# Minibinder variants against a Sphingomonadaceae murein transglycosylase

The target is a murein transglycosylase from Sphingomonadaceae, possibly a single domain of it.

Target sequence: MGQCIRQAAAGRTWLERTLWGLRDQEAGWIGAEVLNTNGSYDLGPLQINSSWVPKLAALTGRSARDVRFWLINDPCFNVQAARWIFLSGLSVTGDYWKAIGVYHSPTGWRQRRYVTSVVDHLQRRFGAAMFDK

Starting binder: MSKREIVKELEKKIEKKAESFSPSVQLSIAQKFEEIDKFLAKSSSDEDYDEVIDKLEKMLDFLDNYDGSDKDVQAEASKIFAKYADDFKKK

In silico complex, binder last:
Amino acid sequence: MGQCIRQAAAGRTWLERTLWGLRDQEAGWIGAEVLNTNGSYDLGPLQINSSWVPKLAALTGRSARDVRFWLINDPCFNVQAARWIFLSGLSVTGDYWKAIGVYHSPTGWRQRRYVTSVVDHLQRRFGAAMFDK
Amino acid sequence: MSKREIVKELEKKIEKKAESFSPSVQLSIAQKFEEIDKFLAKSSSDEDYDEVIDKLEKMLDFLDNYDGSDKDVQAEASKIFAKYADDFKKK
């Protein structure tokens, strides 16, 4: 996981720390397929929802079947996909904490709860250092 | 070909060469091309297109001479395309 997160962040400390916070909050594992009440699945270490599979397939030019398999079984692909999802939300919202919230849910109260939990994870790992350059 | 079409053809060539790399590297490259496309959508100057074309050609040259690991590919792509990365500050 750590090597995959460093590779996805590509030298940007704020992004590396963000991915650790998301990973800790999601608490998934390699091989995870967790069924949701709406019939979708949360996949792999960062619990990426299967609804993202068509968009990732379009982005990469790879089949939906291969993308789904890699989200479940390839930890570096899973982390790289989480990076793309987060940065896409950041581009749309223009706000770091809103992007954290929308990574999880479109629903405002779920977003706020999720952000609180991610803040806790970041503080436990990085403390005051998360505010360093 | 228009400069927009030249950019797309260069992106295709790079993605074709990258097919042998890990899925995560392929996704990383695709993300960088999405960032470039957003940059060009906000700018229409010939100079911006010429700059992007130059950087895409540098990436192709790197891949043509490359025989190392997937990690080197991702690092070089990040270096070449650094200008187009979203560098959003927290708060």
């Amino acid at each position: 996981m750590g090597q995959c997160i460093r590779q996805a962040a590509a030298g940007r400390t704020w992004l590396e720390r963000t991915l650790w916070g998301l990973r800790d909050q999601e608490a998934g594992w390699i091989g995870a397929e967790v069924l949701n009440t709406n019939g979708s699945y949360d996949l792999g270490p960062l619990q990426i929802n299967s609804s993202w599979v068509p968009k990732l397939a379009a982005l990469t030019g790879r089949s939906a079947r291969d993308v789904r398999f890699w989200l479940i079984n390839d930890p570096c692909f899973n982390v790289q996909a989480a990076r793309w999802i987060f940065l896409s939300g950041l581009s749309v919202t223009g706000d770091y904490w809103k992007a954290i919230g929308v990574y999880h849910s479109p629903t405002g109260w779920r977003q706020r709860r999720y952000v609180t939990s991610v803040v806790d994870h970041l503080q436990r790992r990085f403390g005051a250092a998360m505010f360093d350059k | 070909m228009s400069k927009r079409e030249i950019v797309k053809e260069l992106e295709k060539k790079i993605e074709k060469k990258a097919e042998s790399f890990s899925p995560s590297v392929q996704l990383s490259i695709a993300q960088k091309f999405e960032e470039i496309d957003k940059f060009l959508a906000k700018s229409s100057s010939d100079e911006d297109y010429d700059e992007v074309i130059d950087k895409l050609e540098k990436m192709l040259d790197f891949l043509d001479n490359y025989d190392g690991s997937d990690k080197d590919v991702q690092a070089e792509a990040s270096k070449i395309f650094a200008k187009y990365a979203d560098d959003f500050k927290k708060k």

All structures and outcomes here are computed predictions, untested by experiment.

## Helix 2 and the C-terminal loop

The first variant combines S24F and K90A. Binder Ser24 rests against target Cys76 and Phe77, and binder Lys90 hydrogen-bonds to the backbone of target Met130. Predicted binding worsens sharply. No reliable complex emerges, possibly because phenylalanine is too large for the space at 24.

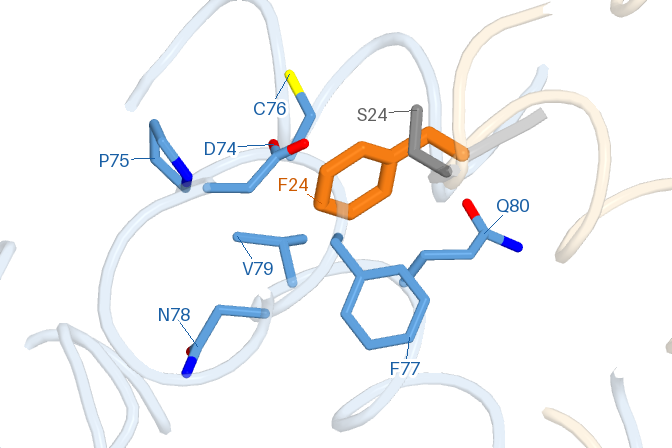
S24F overlaid on the earlier pose near target Cys76 and Phe77, with the old side chain gray, the new one orange and the target blue. Throughout, dashed lines are the polar contacts of just the one model drawn; the text counts only contacts that most of the models share.

A30W and E35D replace an alanine lying against target Leu59 and a glutamate grazing target Arg83 and Leu87. The mutant is expected to bind far less avidly than the starting design. Its placement is uncertain, and crowding by tryptophan is a plausible cause.

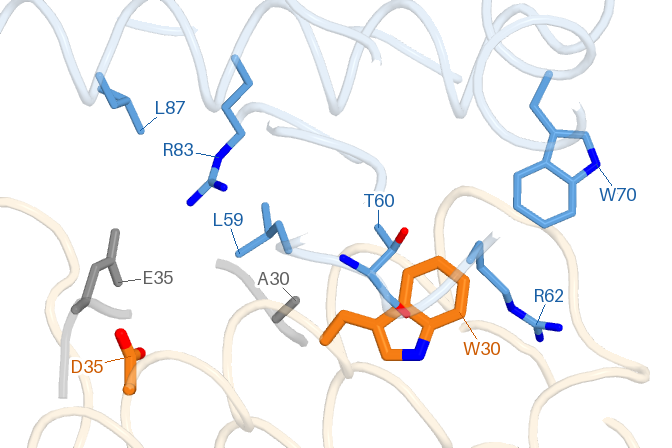
A30W and E35D near target Leu59, Arg83 and Leu87.

E35P, K71R and F88L alter that glutamate, a lysine touching target Gln7, and a phenylalanine against target Leu90, Gly94, Asp95 and Tyr96. The predicted outcome is no real change in binding. Binder Leu88 meets target Trp14 and Tyr96, suggesting that another hydrophobic residue can serve here, while Pro35 and Arg71 make little contact.

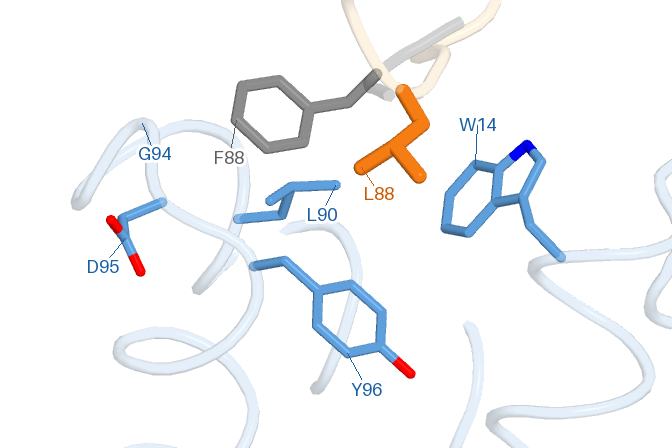
F88L near target Trp14, Leu90 and Tyr96.

The next variant carries E34D, D87N and F88W. Besides Phe88, it replaces Glu34, which hydrogen-bonds to target Trp84, and Asp87, which skims target Trp14. The binder is predicted to bind much like the starting design. Asp34 keeps the hydrogen bond and Trp88 lies against target Trp14 and Leu90, so both probably fill their predecessors' roles.

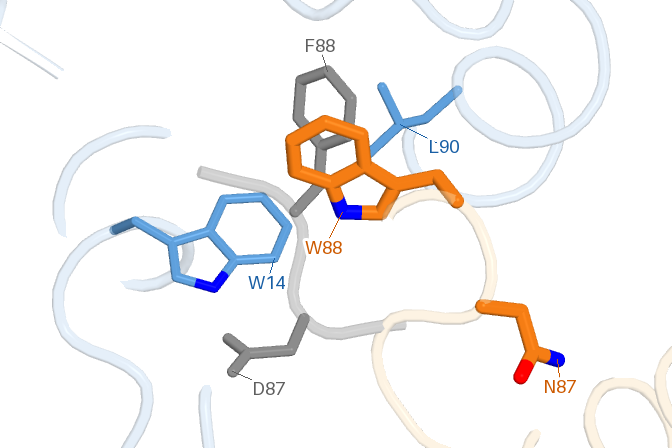
F88W and D87N near target Trp14 and Leu90, with the old binder overlaid on the new pose.

P23K, Q31R and Q74L come together. Binder Pro23 contacts target Trp70 and Phe77; Gln31 touches target Trp84 and hydrogen-bonds to Gln80 and Arg83; and Gln74 hydrogen-bonds to target Gln7 and Gln80. The modelled interaction weakens greatly. No dependable pose results, perhaps because lysine suits the aromatic patch poorly or Arg31 repels target Arg83.

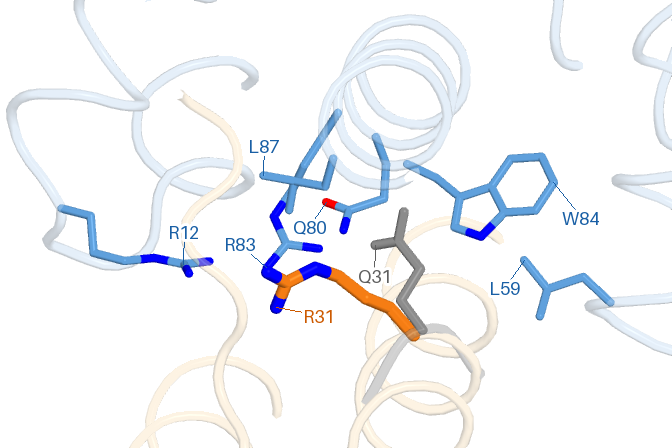
Q31R overlaid on the earlier pose near target Gln80, Arg83 and Trp84.

## Around target Leu59 and Trp84

E15L replaces a helix 1 glutamate with no lasting target contact. Predicted binding improves, making this the best design so far. Leu15 brushes target Leu59 and Thr60, and binder Ala30 now reaches Thr60, though a few contacts elsewhere lapse. A nonpolar side chain probably suits the edge of this patch better than a charged one.

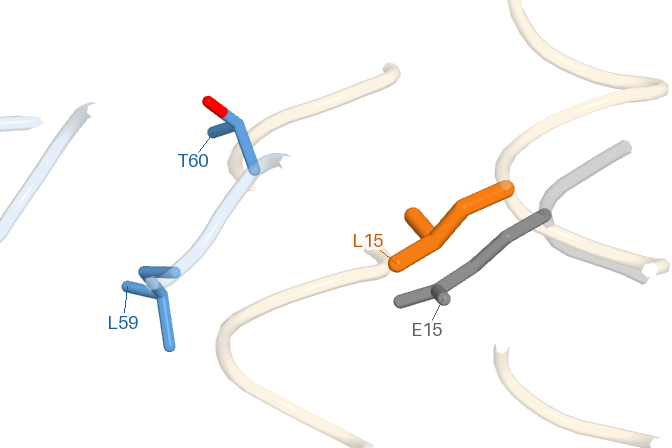
E15L near target Leu59 and Thr60.

L15Y, Q31M and Q74E alter that leucine and two glutamines: Gln31, against target Arg83 and Trp84, and Gln74, bonded to the backbone of target Gln7. The mutant should bind less avidly than the best design so far. Tyr15 grazes target Leu59 and Arg62, Met31 loses the hydrogen bond to Arg83, and Glu74 bonds to Gln7 and Gln80. These contacts do not single out a cause.

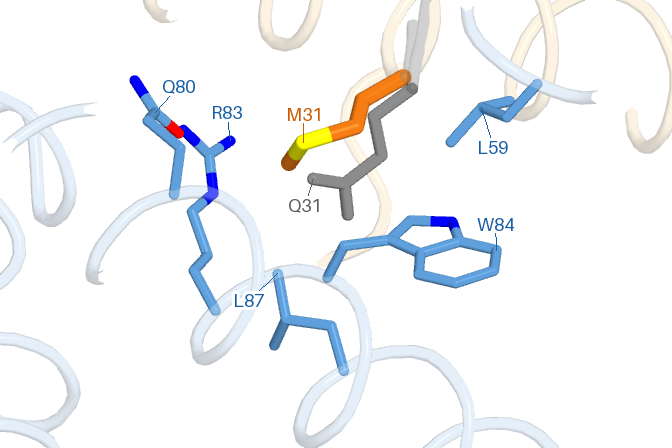
Q31M near target Gln80, Arg83 and Trp84.

Q31T, Q74T and K91R replace the same two glutamines and a terminal lysine without steady contact. The computed outcome is a gain in binding, and all three changes are kept. Thr31 still touches target Trp84, Thr74 loses steady contact, and Arg91 skims target Leu90. The glutamines' hydrogen bonds appear dispensable, but the gain cannot be assigned to one change.

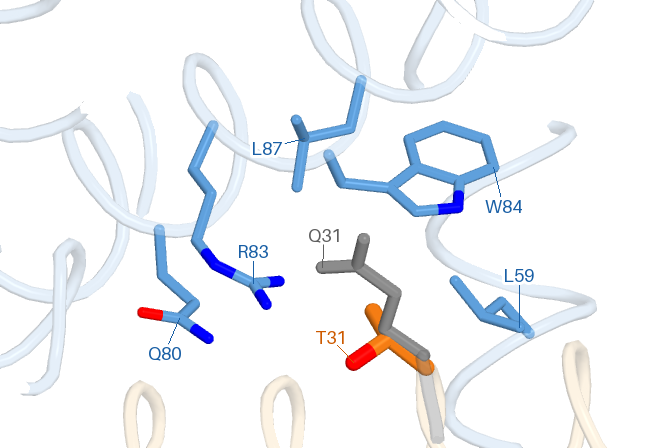
Q31T near target Arg83 and Trp84.

A30G and K90G shorten an alanine against target Leu59 and Thr60 and a lysine that by now has no stable partner. The binder is predicted to bind better than the best design so far, and both are carried forward. Gly30 only grazes target Leu59, while binder Leu15 settles against Thr60 and binder Leu27 against Leu59. Removing the methyl group may let the helices approach more closely, although K90G could also contribute.

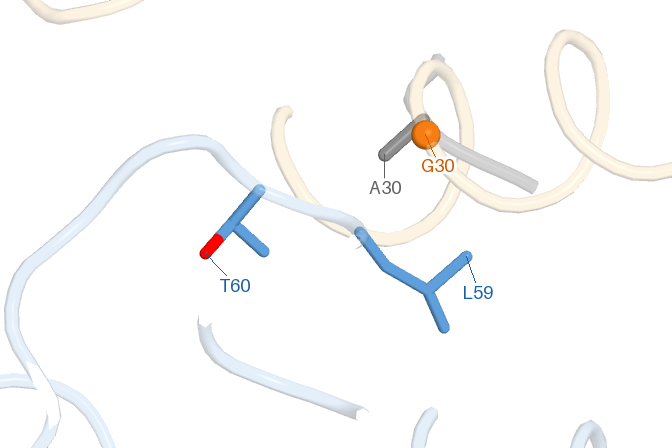
A30G near target Leu59 and Thr60.

## The periphery

A18S and A77L replace one alanine in light contact with target Arg62 and another with no steady contact. The predicted interaction weakens. Ser18 still skims Arg62 and Leu77 gains no partner, so the contacts leave the loss unexplained.

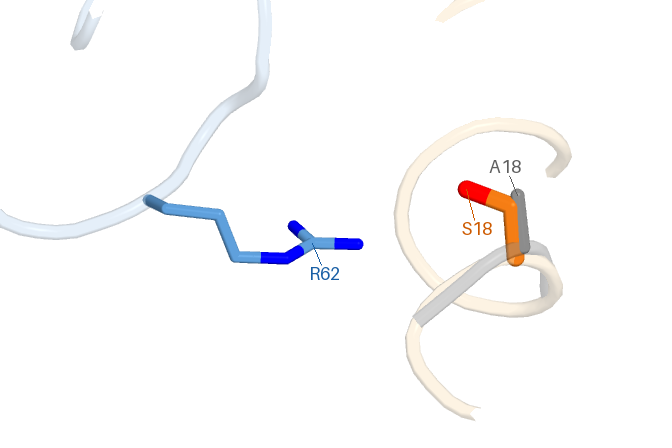
A18S near target Arg62.

D86Q and R91Q alter loop residues that graze the target, Asp86 at Ser91 and Arg91 at Leu90 and Asp95. Predicted binding holds, and neither is kept. Binder Gln86 hydrogen-bonds to target Ser91 and Gln91 rests on target Leu90, but such loop contacts apparently add little.

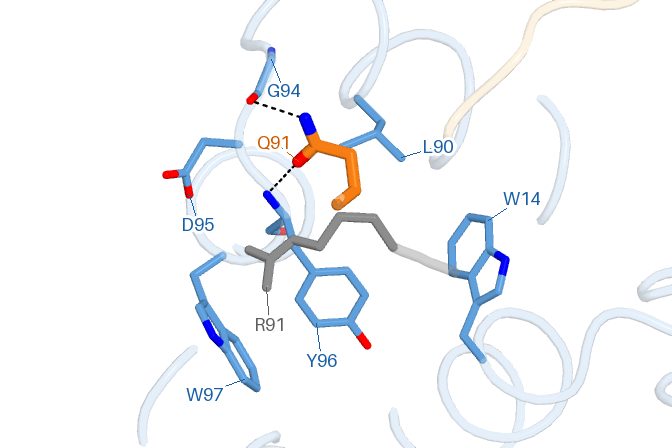
R91Q near target Leu90 and Asp95.

A18S is next made alone, at the alanine beside target Arg62. This mutant should bind about as well as the best design so far. Ser18 keeps the same faint contact, which implicates A77L in the earlier loss, perhaps through the binder's own packing.

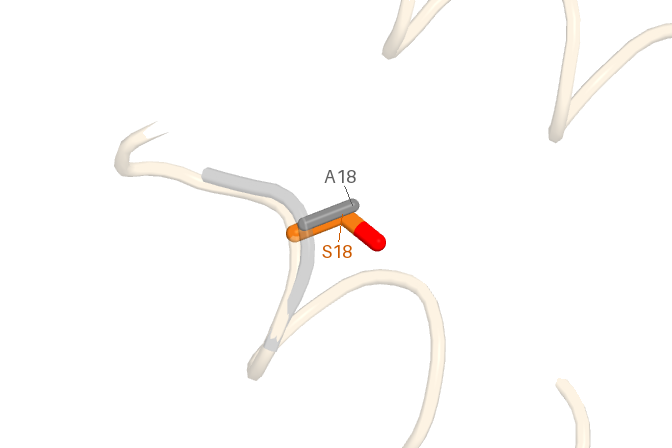
A18S, with no target residue close enough to be drawn.

T74Q and K89Y replace two residues without lasting target contacts. The modelled outcome is no real change in binding. Gln74 regains its hydrogen bond to target Gln7 and Tyr89 meets target Trp14 and Tyr96, yet neither seems to be needed.

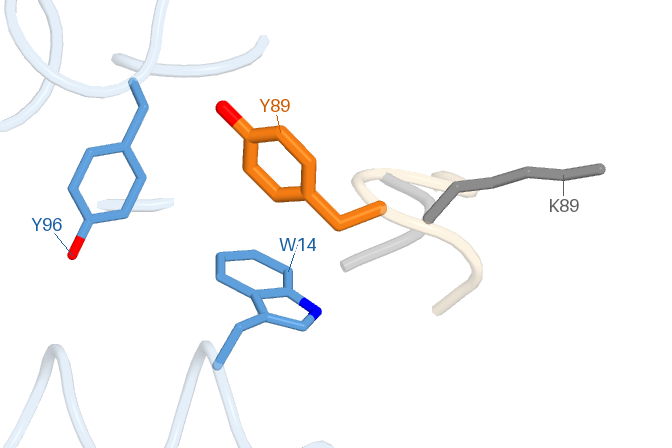
K89Y near target Trp14 and Tyr96.

K89Y alone replaces the same unengaged lysine. The binder is expected to bind like the best design so far, which stays unchanged. Tyr89 touches target Trp14, Leu90 and Tyr96 and hydrogen-bonds to the Tyr96 backbone. The cost of ordering a flexible tail may offset these contacts.

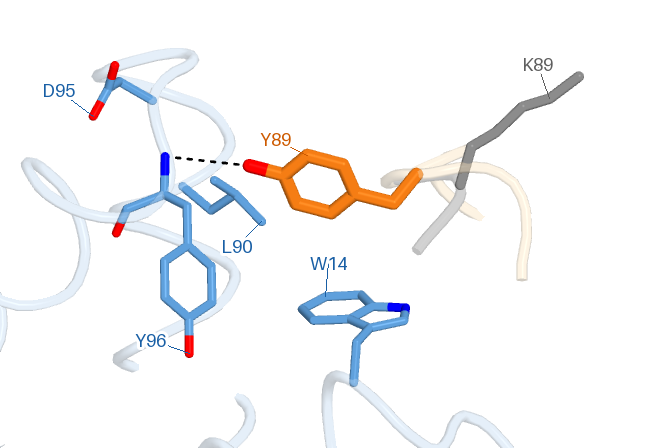
K89Y near target Trp14, Leu90 and Tyr96.

## The pocket around binder Leu27

E19D and L27A shorten a glutamate grazing target Arg62 and a leucine enclosed by target Leu56, Leu59, Thr60, Phe77, Gln80 and Ala81. The predicted interaction weakens drastically. No credible complex forms, most likely because alanine leaves this largely hydrophobic pocket unfilled.

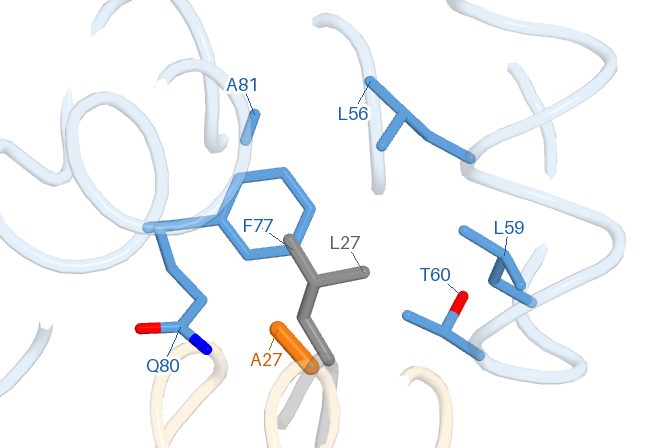
L27A overlaid on the earlier pose near target Leu56, Leu59 and Phe77.

L27Q, F88H and R91E alter that leucine, the phenylalanine now against target Trp14, Leu87 and Leu90, and the arginine skimming target Leu90 and Asp95. Predicted binding worsens severely. The pose is again unresolved. Burying a polar amide at 27 is probably costly, though His88 and Glu91 may share the blame.

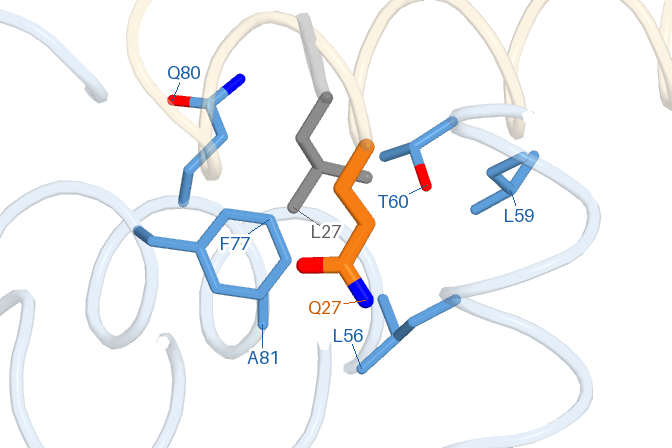
L27Q overlaid on the earlier pose near target Leu56, Leu59 and Phe77.

L27F and G90A enlarge the pocket leucine and a glycine without steady contact. The mutant should bind far less avidly than the best design so far. Phe27 touches all the same target residues plus Trp84, but binder Thr31 loses its contact with Trp84. The ring may be too bulky to seat well, although an effect of Ala90 is not excluded.

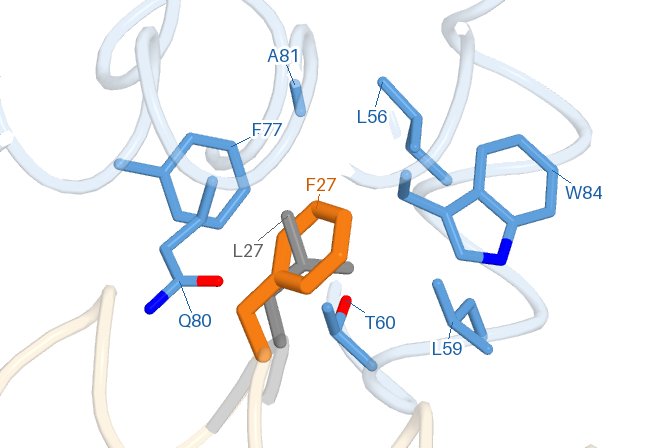
L27F near target Leu59, Phe77 and Trp84.

## What the target wants from a binder

The best design overall carries E15L, A30G, Q31T, Q74T, K90G and K91R. It is predicted to bind far better than the starting design, with a confidently modelled interface.

Final binder: MSKREIVKELEKKILKKAESFSPSVQLSIGTKFEEIDKFLAKSSSDEDYDEVIDKLEKMLDFLDNYDGSDKDVTAEASKIFAKYADDFKGR

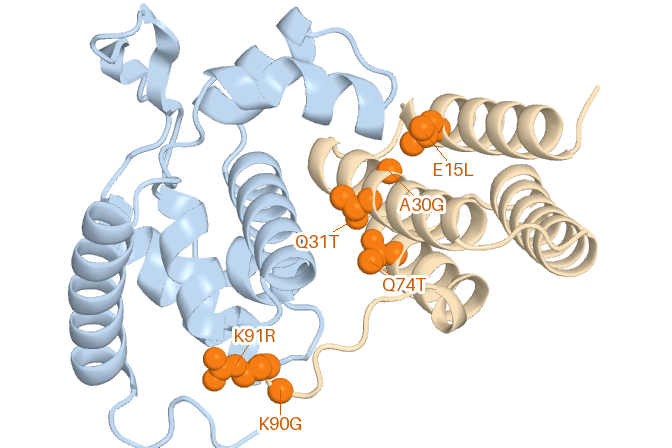
The final complex, with the target pale blue, the binder pale orange and the changed side chains as orange spheres.

The predictions favor an interface carried by helix 2, with leucine at binder position 27 filling the pocket lined by target Leu56, Leu59 and Phe77. Around it, binder Pro23 meets target Trp70 and Phe77, Ser24 meets Cys76, and Gln26 hydrogen-bonds to Arg62. Small residues are favored at 30 and 31, with an acidic hydrogen-bond acceptor for target Trp84 at 34. Leucine at 15 covers target Thr60, and a hydrophobic residue at 88 engages the patch around target Trp14.

The predictions argue against smaller, polar or aromatic replacements at 27, bulk at 24, 30 or 77, and positive charge at 23 or 31, although each was tested only alongside other changes. Extra contacts from position 74 or the C-terminal loop bring no clear predicted benefit.